Researcher: Two sequences to start. The target is a Panacea domain-containing protein from Collinsella: MVKSFDVAYAFIICHGDLALTNLKLNKLVYFAQVESLRQRGVELFDDTVEAWEYGPVEPAVYHEFKRFGKSVIRDCGRGAQLTDEEMQVVDYVARSYGTMTAFDLVSLSHRDGGAWSRVFDPHADRIISSKDIIDSVDFKGIGGVSGTFEAGMRGVMRAIPNALKMLENS
Researcher: The starting binder, a 69-residue minibinder: SEAHERRVDELRFFLEAFVADLPEELREEAERFVDEQIEEIRRNPGLTPEEFREVAREVVSRFEPARLF
Researcher: Where does the binder sit, and how solid is the evidence?

Modeller: Every structure and every verdict on binding here is computed; none comes from an experiment. In the model, the binder's helix 1 does most of the work. Its Phe13 and Phe14 meet a target surface rich in aromatics, including Tyr54, Tyr62 and Phe103. Charges ring that patch: binder Arg6 pairs with target Asp125, binder Arg53 with target Glu53, and binder Glu31, on helix 2, with target Lys70.

Researcher: Round 1 puts proline in place of Asp9 and tryptophan in place of Glu31. Is the double variant preferred over the starting design?

Modeller: No, the starting design is predicted to bind far better, and it stays. Asp9, on helix 1, only grazes target Tyr62, while Glu31 forms the salt bridge with Lys70. The variant can't be placed reliably, so it has no new contacts to read. Proline tends to break helices and tryptophan carries no charge for Lys70; either could be to blame.

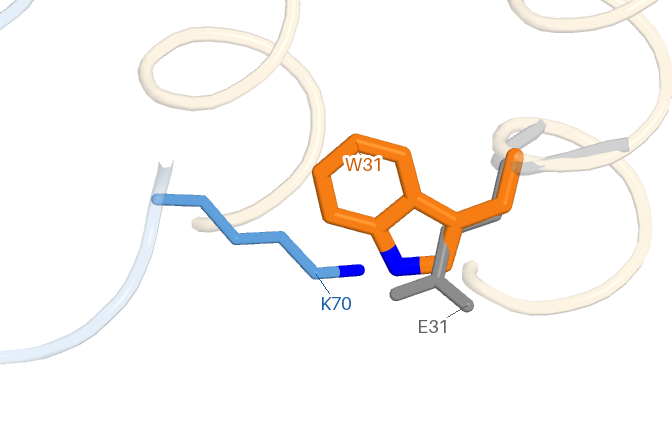
Tryptophan in place of binder Glu31, near target Lys70; the old side chain is gray, the new one orange and the target blue. These views use one predicted model apiece and draw its polar contacts as dashes; the text counts only contacts that most of the models share.

Researcher: Round 2 changes three residues: tyrosine in place of Phe13, lysine in place of Phe14 and leucine in place of Arg53. What is the impact on binding?

Modeller: Strongly negative, by prediction, so the starting design stays. Phe13 lies against target Tyr62, Lys66 and Gly69, Phe14 against Tyr54, Phe103 and Val106, and Arg53, on helix 3, pairs with Glu53. The model finds no dependable placement for the triple variant. A charged lysine probably suits the greasy surroundings of position 14 poorly, but the round doesn't isolate it.

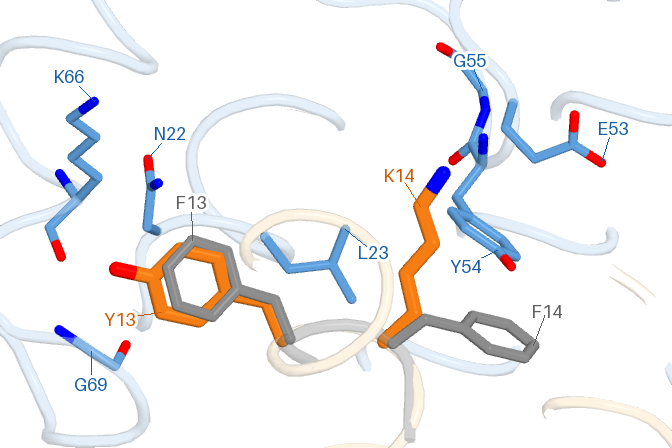
Lysine in place of binder Phe14 and tyrosine in place of Phe13, with target Tyr54, Leu23 and Lys66 among the residues drawn.

Researcher: Round 3 is a single mutation near the end of the chain, asparagine in place of Leu68. Does binding get worse or better?

Modeller: Better, most likely, and this variant becomes the best design so far. Leu68, in the final loop, has no steady contact with the target. Asn68 hydrogen-bonds to target Ser107 through its backbone, and neighbouring Phe69 now rests on Phe103, though Leu11 loses Tyr54. Since the new bond doesn't use the asparagine side chain, the contacts don't fully explain the gain.

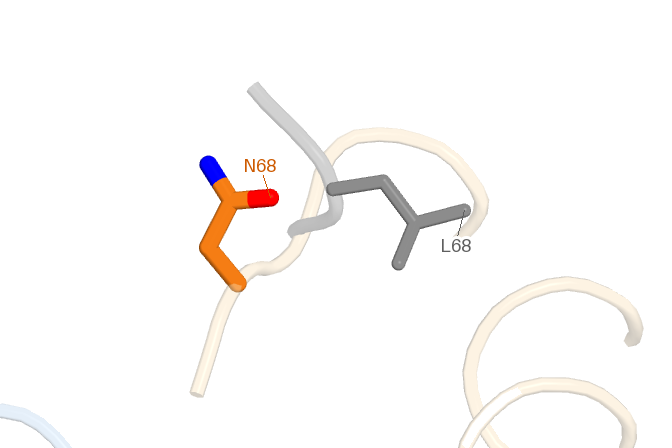
Asparagine in place of binder Leu68, with no target residue close enough to be drawn.

Researcher: Round 4 places glutamate at Ala3 and glutamine at Glu10, both on helix 1. Is this variant preferred over the best design so far?

Modeller: Yes, it is predicted to bind better, and it is carried forward. Glu3 makes light contact with Pro122 and His123, where Ala3 had nothing steady. Gln10 keeps Glu10's place against Trp52 and Tyr54 and its hydrogen bond to the backbone of Glu53, and adds one to Asp125. A neutral side chain probably sits more easily beside that acid than glutamate does. Phe13 also shifts, from Lys66 and Gly69 towards Asn22 and Leu23. The two mutations' shares can't be separated.

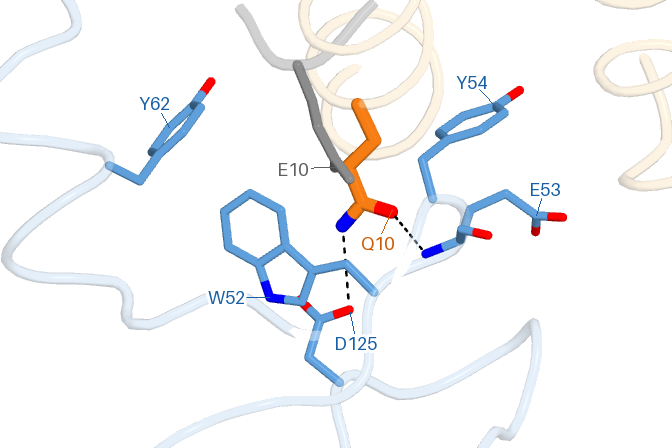
Glutamine in place of binder Glu10, beside target Trp52, Glu53, Tyr54 and Asp125.

Researcher: Round 5 tries lysine in place of Phe13 and aspartate in place of Glu16. How does that affect binding?

Modeller: Very negatively, most likely; the best design so far is unchanged. Phe13 now nestles among Asn22, Leu23, Asn26, Trp52, Val57 and Tyr62, and Glu16, further along helix 1, lies over Gly69 and Lys70. The variant gets no trustworthy placement. Aspartate keeps the charge at 16, so the likelier problem is a charged lysine in a largely apolar pocket, though that remains an inference.

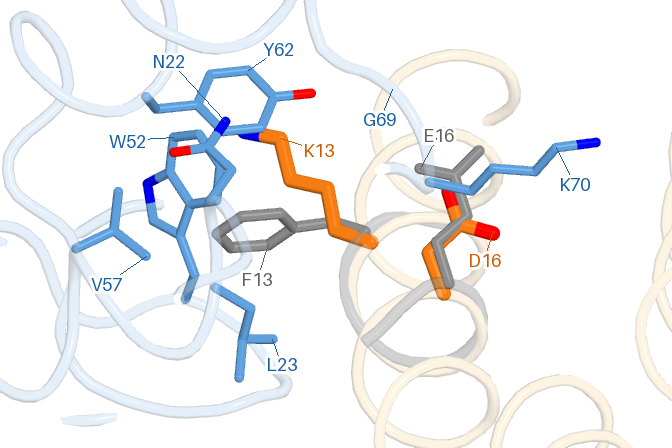
Lysine in place of binder Phe13 and aspartate in place of Glu16, near target Leu23, Trp52, Tyr62 and Lys70.

Researcher: Round 6 has leucine in place of Arg6 and proline in place of Asp21. Worse or better?

Modeller: Much worse, most likely, so nothing is carried forward. Arg6 holds a salt bridge with Asp125, and Asp21, late in helix 1, touches Thr101 and hydrogen-bonds to the backbone of Ala102. The variant's position is too uncertain to read. Leucine can't pair with Asp125 and proline can't replace the acid's hydrogen bond; which loss matters more is unknown.

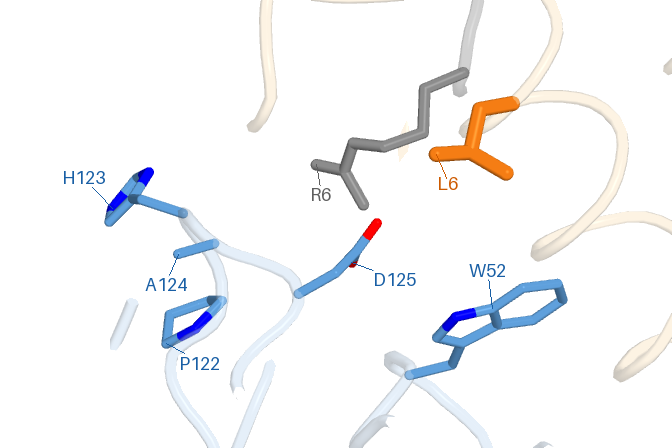
Leucine in place of binder Arg6, near target Asp125, Pro122 and Trp52.

Researcher: Round 7 combines leucine in place of Arg7, glycine in place of Ala17 and glutamate in place of Asp21, all on helix 1. Is it preferred over the best design so far?

Modeller: Yes, the prediction is better binding, and this becomes the best design so far. Arg7 gives up hydrogen bonds to His123 and the Pro122 backbone, and Leu7 lies against Glu53 instead. Gly17 has only slight contact with Thr21 and Leu23. Glu21 keeps the bond to the Ala102 backbone and also touches Ala102 itself, perhaps because its side chain is longer. No single mutation can claim the credit.

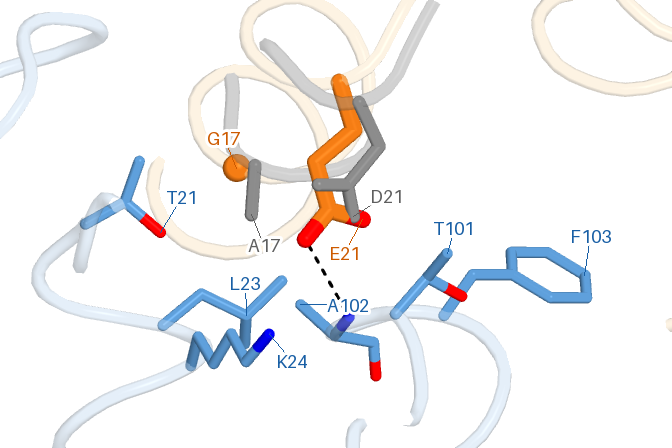
Glutamate in place of binder Asp21 and glycine in place of Ala17, near target Thr101, Ala102 and Leu23.

Researcher: Round 8 tests tyrosine in place of Phe13 alone. What is the impact?

Modeller: Negligible, most likely; the best design so far keeps its phenylalanine. Tyr13 stays on Asn22, Leu23, Val57 and Tyr62 but leaves Asn26 and Trp52, and its hydroxyl allows a hydrogen bond to Lys27. That gain may roughly offset the lost contacts.

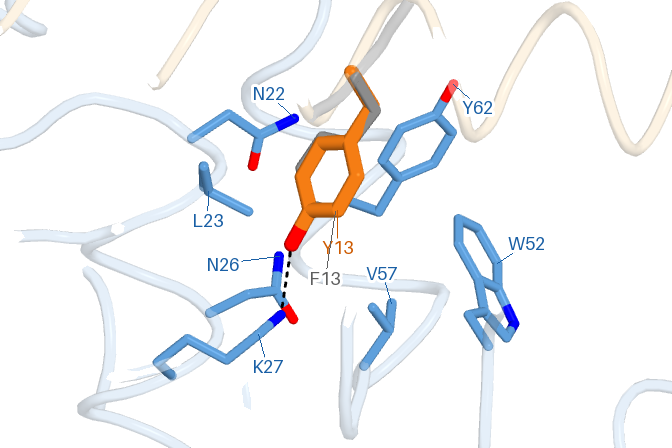
Tyrosine in place of binder Phe13, near target Lys27, Leu23, Trp52 and Tyr62.

Researcher: Round 9 pairs methionine in place of Phe13 with valine in place of Ala56, on helix 3. Does binding get worse or better?

Modeller: Far worse, by prediction, and the best design so far stands. Met13 still reaches Leu23, Trp52, Val57 and Tyr62 but not Asn22 or Asn26. Val56 stays against Tyr54, as Ala56 was. Elsewhere, Leu7 loses Glu53 and Phe69 loses Tyr54. Methionine lacks phenylalanine's flat ring, which may matter here, but the contacts hardly account for so large a drop.

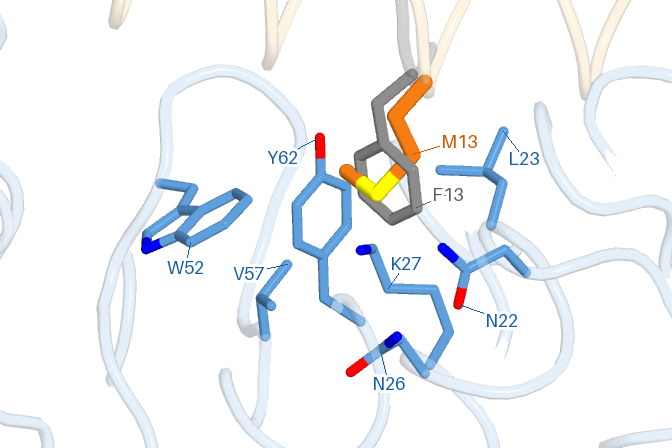
Methionine in place of binder Phe13, near target Asn22, Leu23, Asn26 and Trp52.

Researcher: Round 10 puts serine in place of Gln10 and glutamine in place of Phe14. Is the variant preferred?

Modeller: No, the best design so far is predicted to bind far better. Gln10 has its hydrogen bonds to Asp125 and the Glu53 backbone, and Phe14 has Tyr54, Phe103 and Val106. With both replaced, the model has no reliable placement. Serine is shorter and glutamine is polar where Phe14 is greasy, so either may contribute.

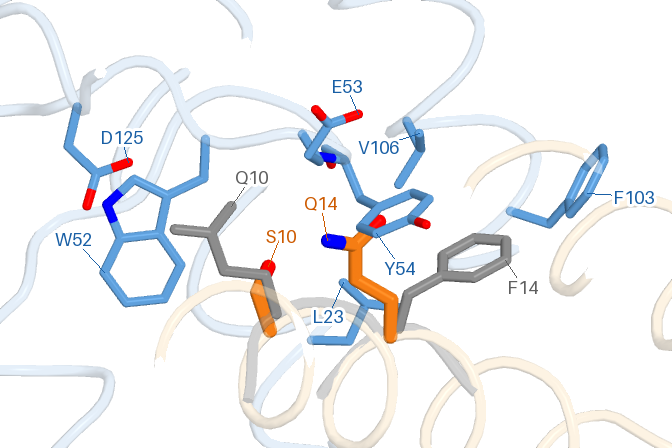
Glutamine in place of binder Phe14 and serine in place of Gln10, near target Tyr54, Phe103, Val106 and Asp125.

Researcher: Round 11 substitutes leucine for both Glu16 and Pro49. How would you describe the effect?

Modeller: Negative, most likely, so neither mutation is kept. Leu16 still covers Gly69 and Lys70, as Glu16 did, but brings no negative charge to the lysine, a plausible cost. On helix 3, Pro49 touches Pro122 and His123; Leu49 keeps only Pro122. Leu11 and Gln10 also lose Tyr54. The two effects aren't separated.

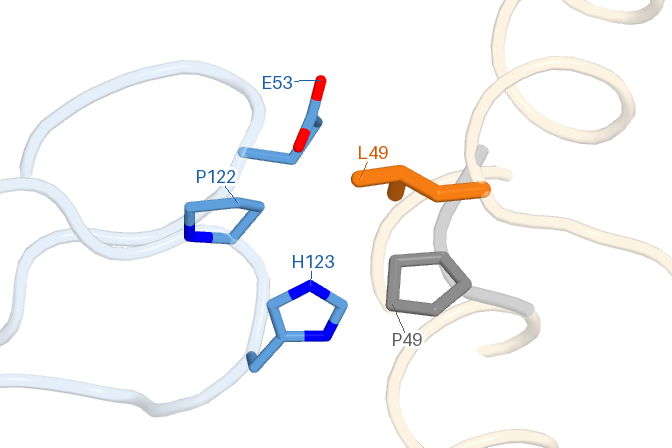
Leucine in place of binder Pro49, near target Glu53, Pro122 and His123.

Researcher: Round 12 has valine in place of Glu21 and leucine in place of Glu31. Worse or better?

Modeller: Worse, most likely; the best design so far remains. Val21 moves onto Phe103 and Ala159 and loses the hydrogen bond to the Ala102 backbone. Leu31 still touches Lys70 but without the salt bridge. The whole binder shifts, and Leu11 and Ala56 both leave Tyr54. Losing two acids' polar contacts could explain the result.

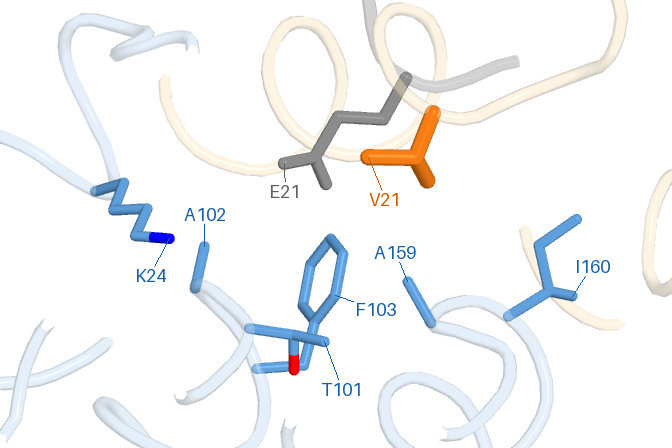
Valine in place of binder Glu21, near target Thr101, Ala102, Phe103 and Ala159.

Researcher: Round 13 makes three changes: glutamine in place of Phe14, leucine in place of Glu31 and serine in place of Arg67. Is this preferred?

Modeller: No, the best design so far is predicted to be far better. Phe14 and Glu31 have the roles already described, and Arg67, in the final loop, lies on Phe103 and pairs with Asp104. The variant can't be positioned with any confidence. Greasy contact and two charge pairs are all at risk, so the blame can't be divided.

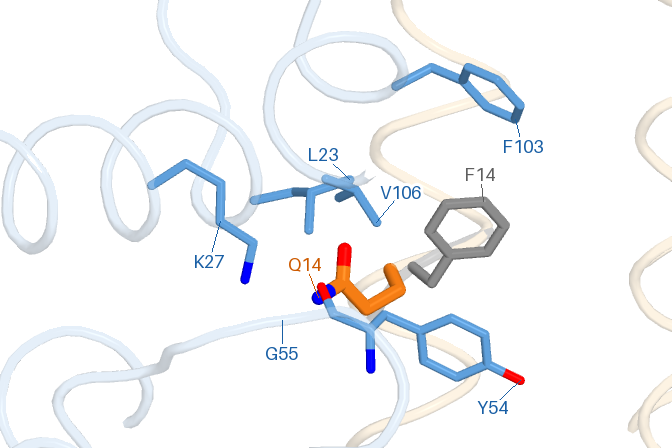
Glutamine in place of binder Phe14, near target Tyr54, Phe103 and Val106.

Researcher: Round 14 places leucine at Glu16 and serine at Ala20. What is the impact on binding?

Modeller: Strongly negative, most likely, and the best design so far holds. Leu16 again covers Gly69 and Lys70, and Ser20 now rests on Lys70, which Ala20 only brushed. Arg67 loses its salt bridge with Asp104, and Phe69 loses Tyr54. The missing acid near Lys70 may hurt, but the local contacts don't explain the size of the fall.

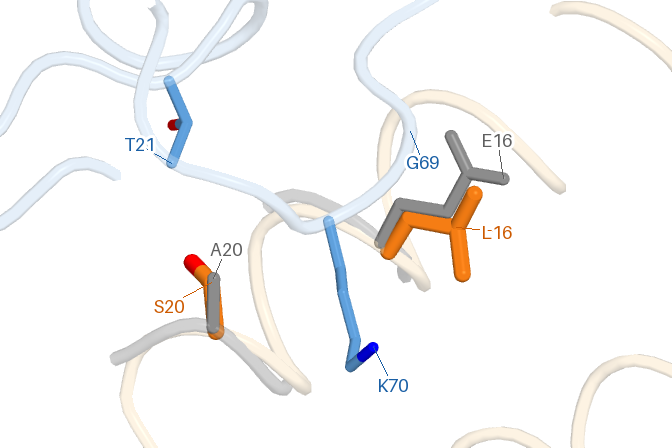
Leucine in place of binder Glu16 and serine in place of Ala20, near target Thr21, Gly69 and Lys70.

Researcher: Round 15 has valine in place of Leu7, aspartate in place of Glu21 and leucine in place of Val60. Does binding get worse or better?

Modeller: Much worse, by prediction; nothing is carried forward. Val7, with its shorter side chain, loses Glu53. Asp21 keeps Thr101 and the bond to the Ala102 backbone, and adds one to that of Phe103. On helix 3, Leu60 stays on Phe103 and gains Leu167. The binder shifts, and Pro49 loses Pro122 and His123. Perhaps the larger Leu60 helps push it, but the contacts don't settle this.

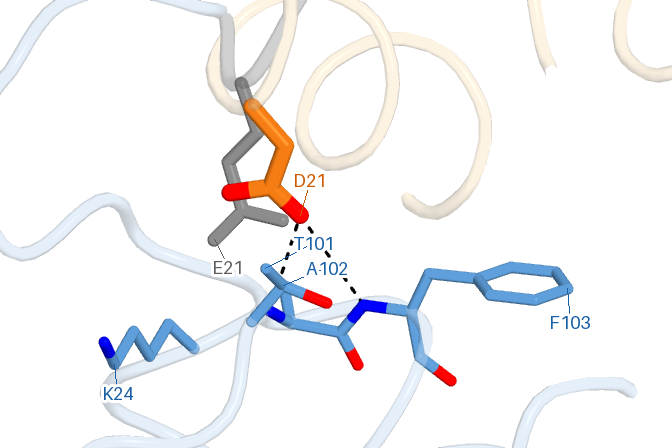
Aspartate in place of binder Glu21, near target Thr101, Ala102 and Phe103.

Researcher: Round 16 puts serine in place of Phe13 and tyrosine in place of Glu31. Is it preferred over the best design so far?

Modeller: No, the best design so far is predicted to bind far better. Phe13 fills its pocket between Leu23, Trp52 and Tyr62, and Glu31 pairs with Lys70. No believable placement emerges for the variant. Serine is too small to fill that space and tyrosine has no negative charge, so both changes are suspect.

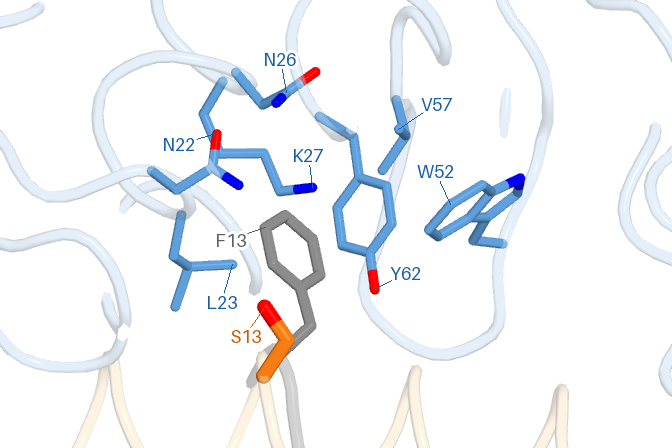
Serine in place of binder Phe13, near target Leu23, Trp52, Val57 and Tyr62.

Researcher: Round 17 combines proline in place of Gln10, glutamate in place of Phe13 and glutamine in place of Glu31. What is the effect?

Modeller: Very negative, most likely, so the best design so far stays. Again the variant has no dependable placement. Proline can't make Gln10's side-chain hydrogen bonds, glutamate brings charge to Phe13's apolar pocket, and glutamine lacks the charge that pairs with Lys70. Any of these could be responsible.

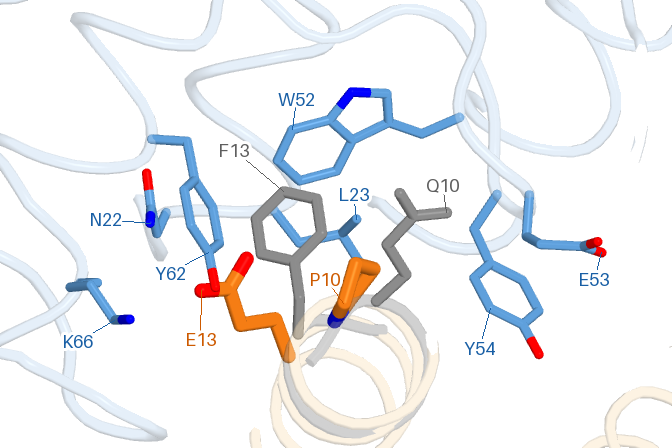
Glutamate in place of binder Phe13 and proline in place of Gln10, near target Leu23, Trp52, Tyr54 and Tyr62.

Researcher: Which design ends up on top?

Modeller: The one from round 7, predicted to bind far better than the start. It carries Glu3, Leu7, Gln10, Gly17, Glu21 and Asn68.
Modeller: Its full sequence: SEEHERLVDQLRFFLEGFVAELPEELREEAERFVDEQIEEIRRNPGLTPEEFREVAREVVSRFEPARNF

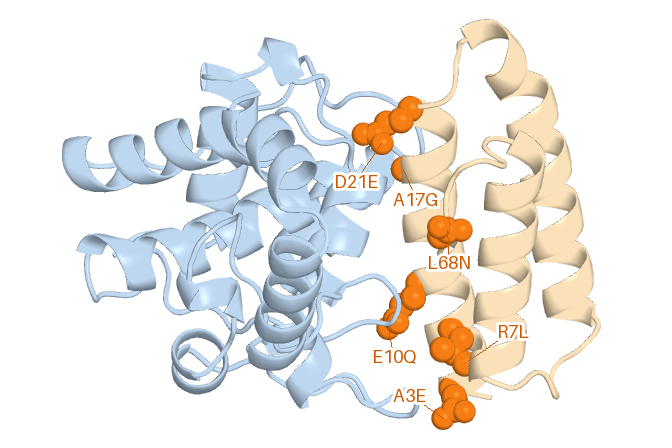
The whole final complex, target pale blue and binder pale orange, with the side chains that differ from the start as orange spheres.

Researcher: So what does this target want from a binder?

Modeller: The predictions favor an aromatic at binder position 13, to fill the pocket around target Leu23, Trp52 and Tyr62. Phenylalanine and tyrosine come out about equal there, while lysine, methionine, serine and glutamate appear only in much weaker variants. Position 14 favors greasy phenylalanine against Tyr54, Phe103 and Val106; lysine and glutamine fare badly in company.

Researcher: And the polar positions?

Modeller: Glutamine looks good at 10, near Asp125 and the Glu53 backbone. An acid suits 21, where it bonds to the Ala102 backbone, and glutamate suits 16 and 31, near Lys70. Every variant that replaces Glu31 is predicted to be worse, always alongside other mutations. Arginines at 6, 53 and 67 match Asp125, Glu53 and Asp104.

Researcher: What should a designer avoid?

Modeller: Charge in the pocket at 13 or 14, loss of the acid facing Lys70, and proline within helix 1: at 9, 10 and 21 it appears only in variants predicted to be far worse. Most of these lessons come from combined mutations, so they are leanings; only rounds 3 and 8 test a residue alone.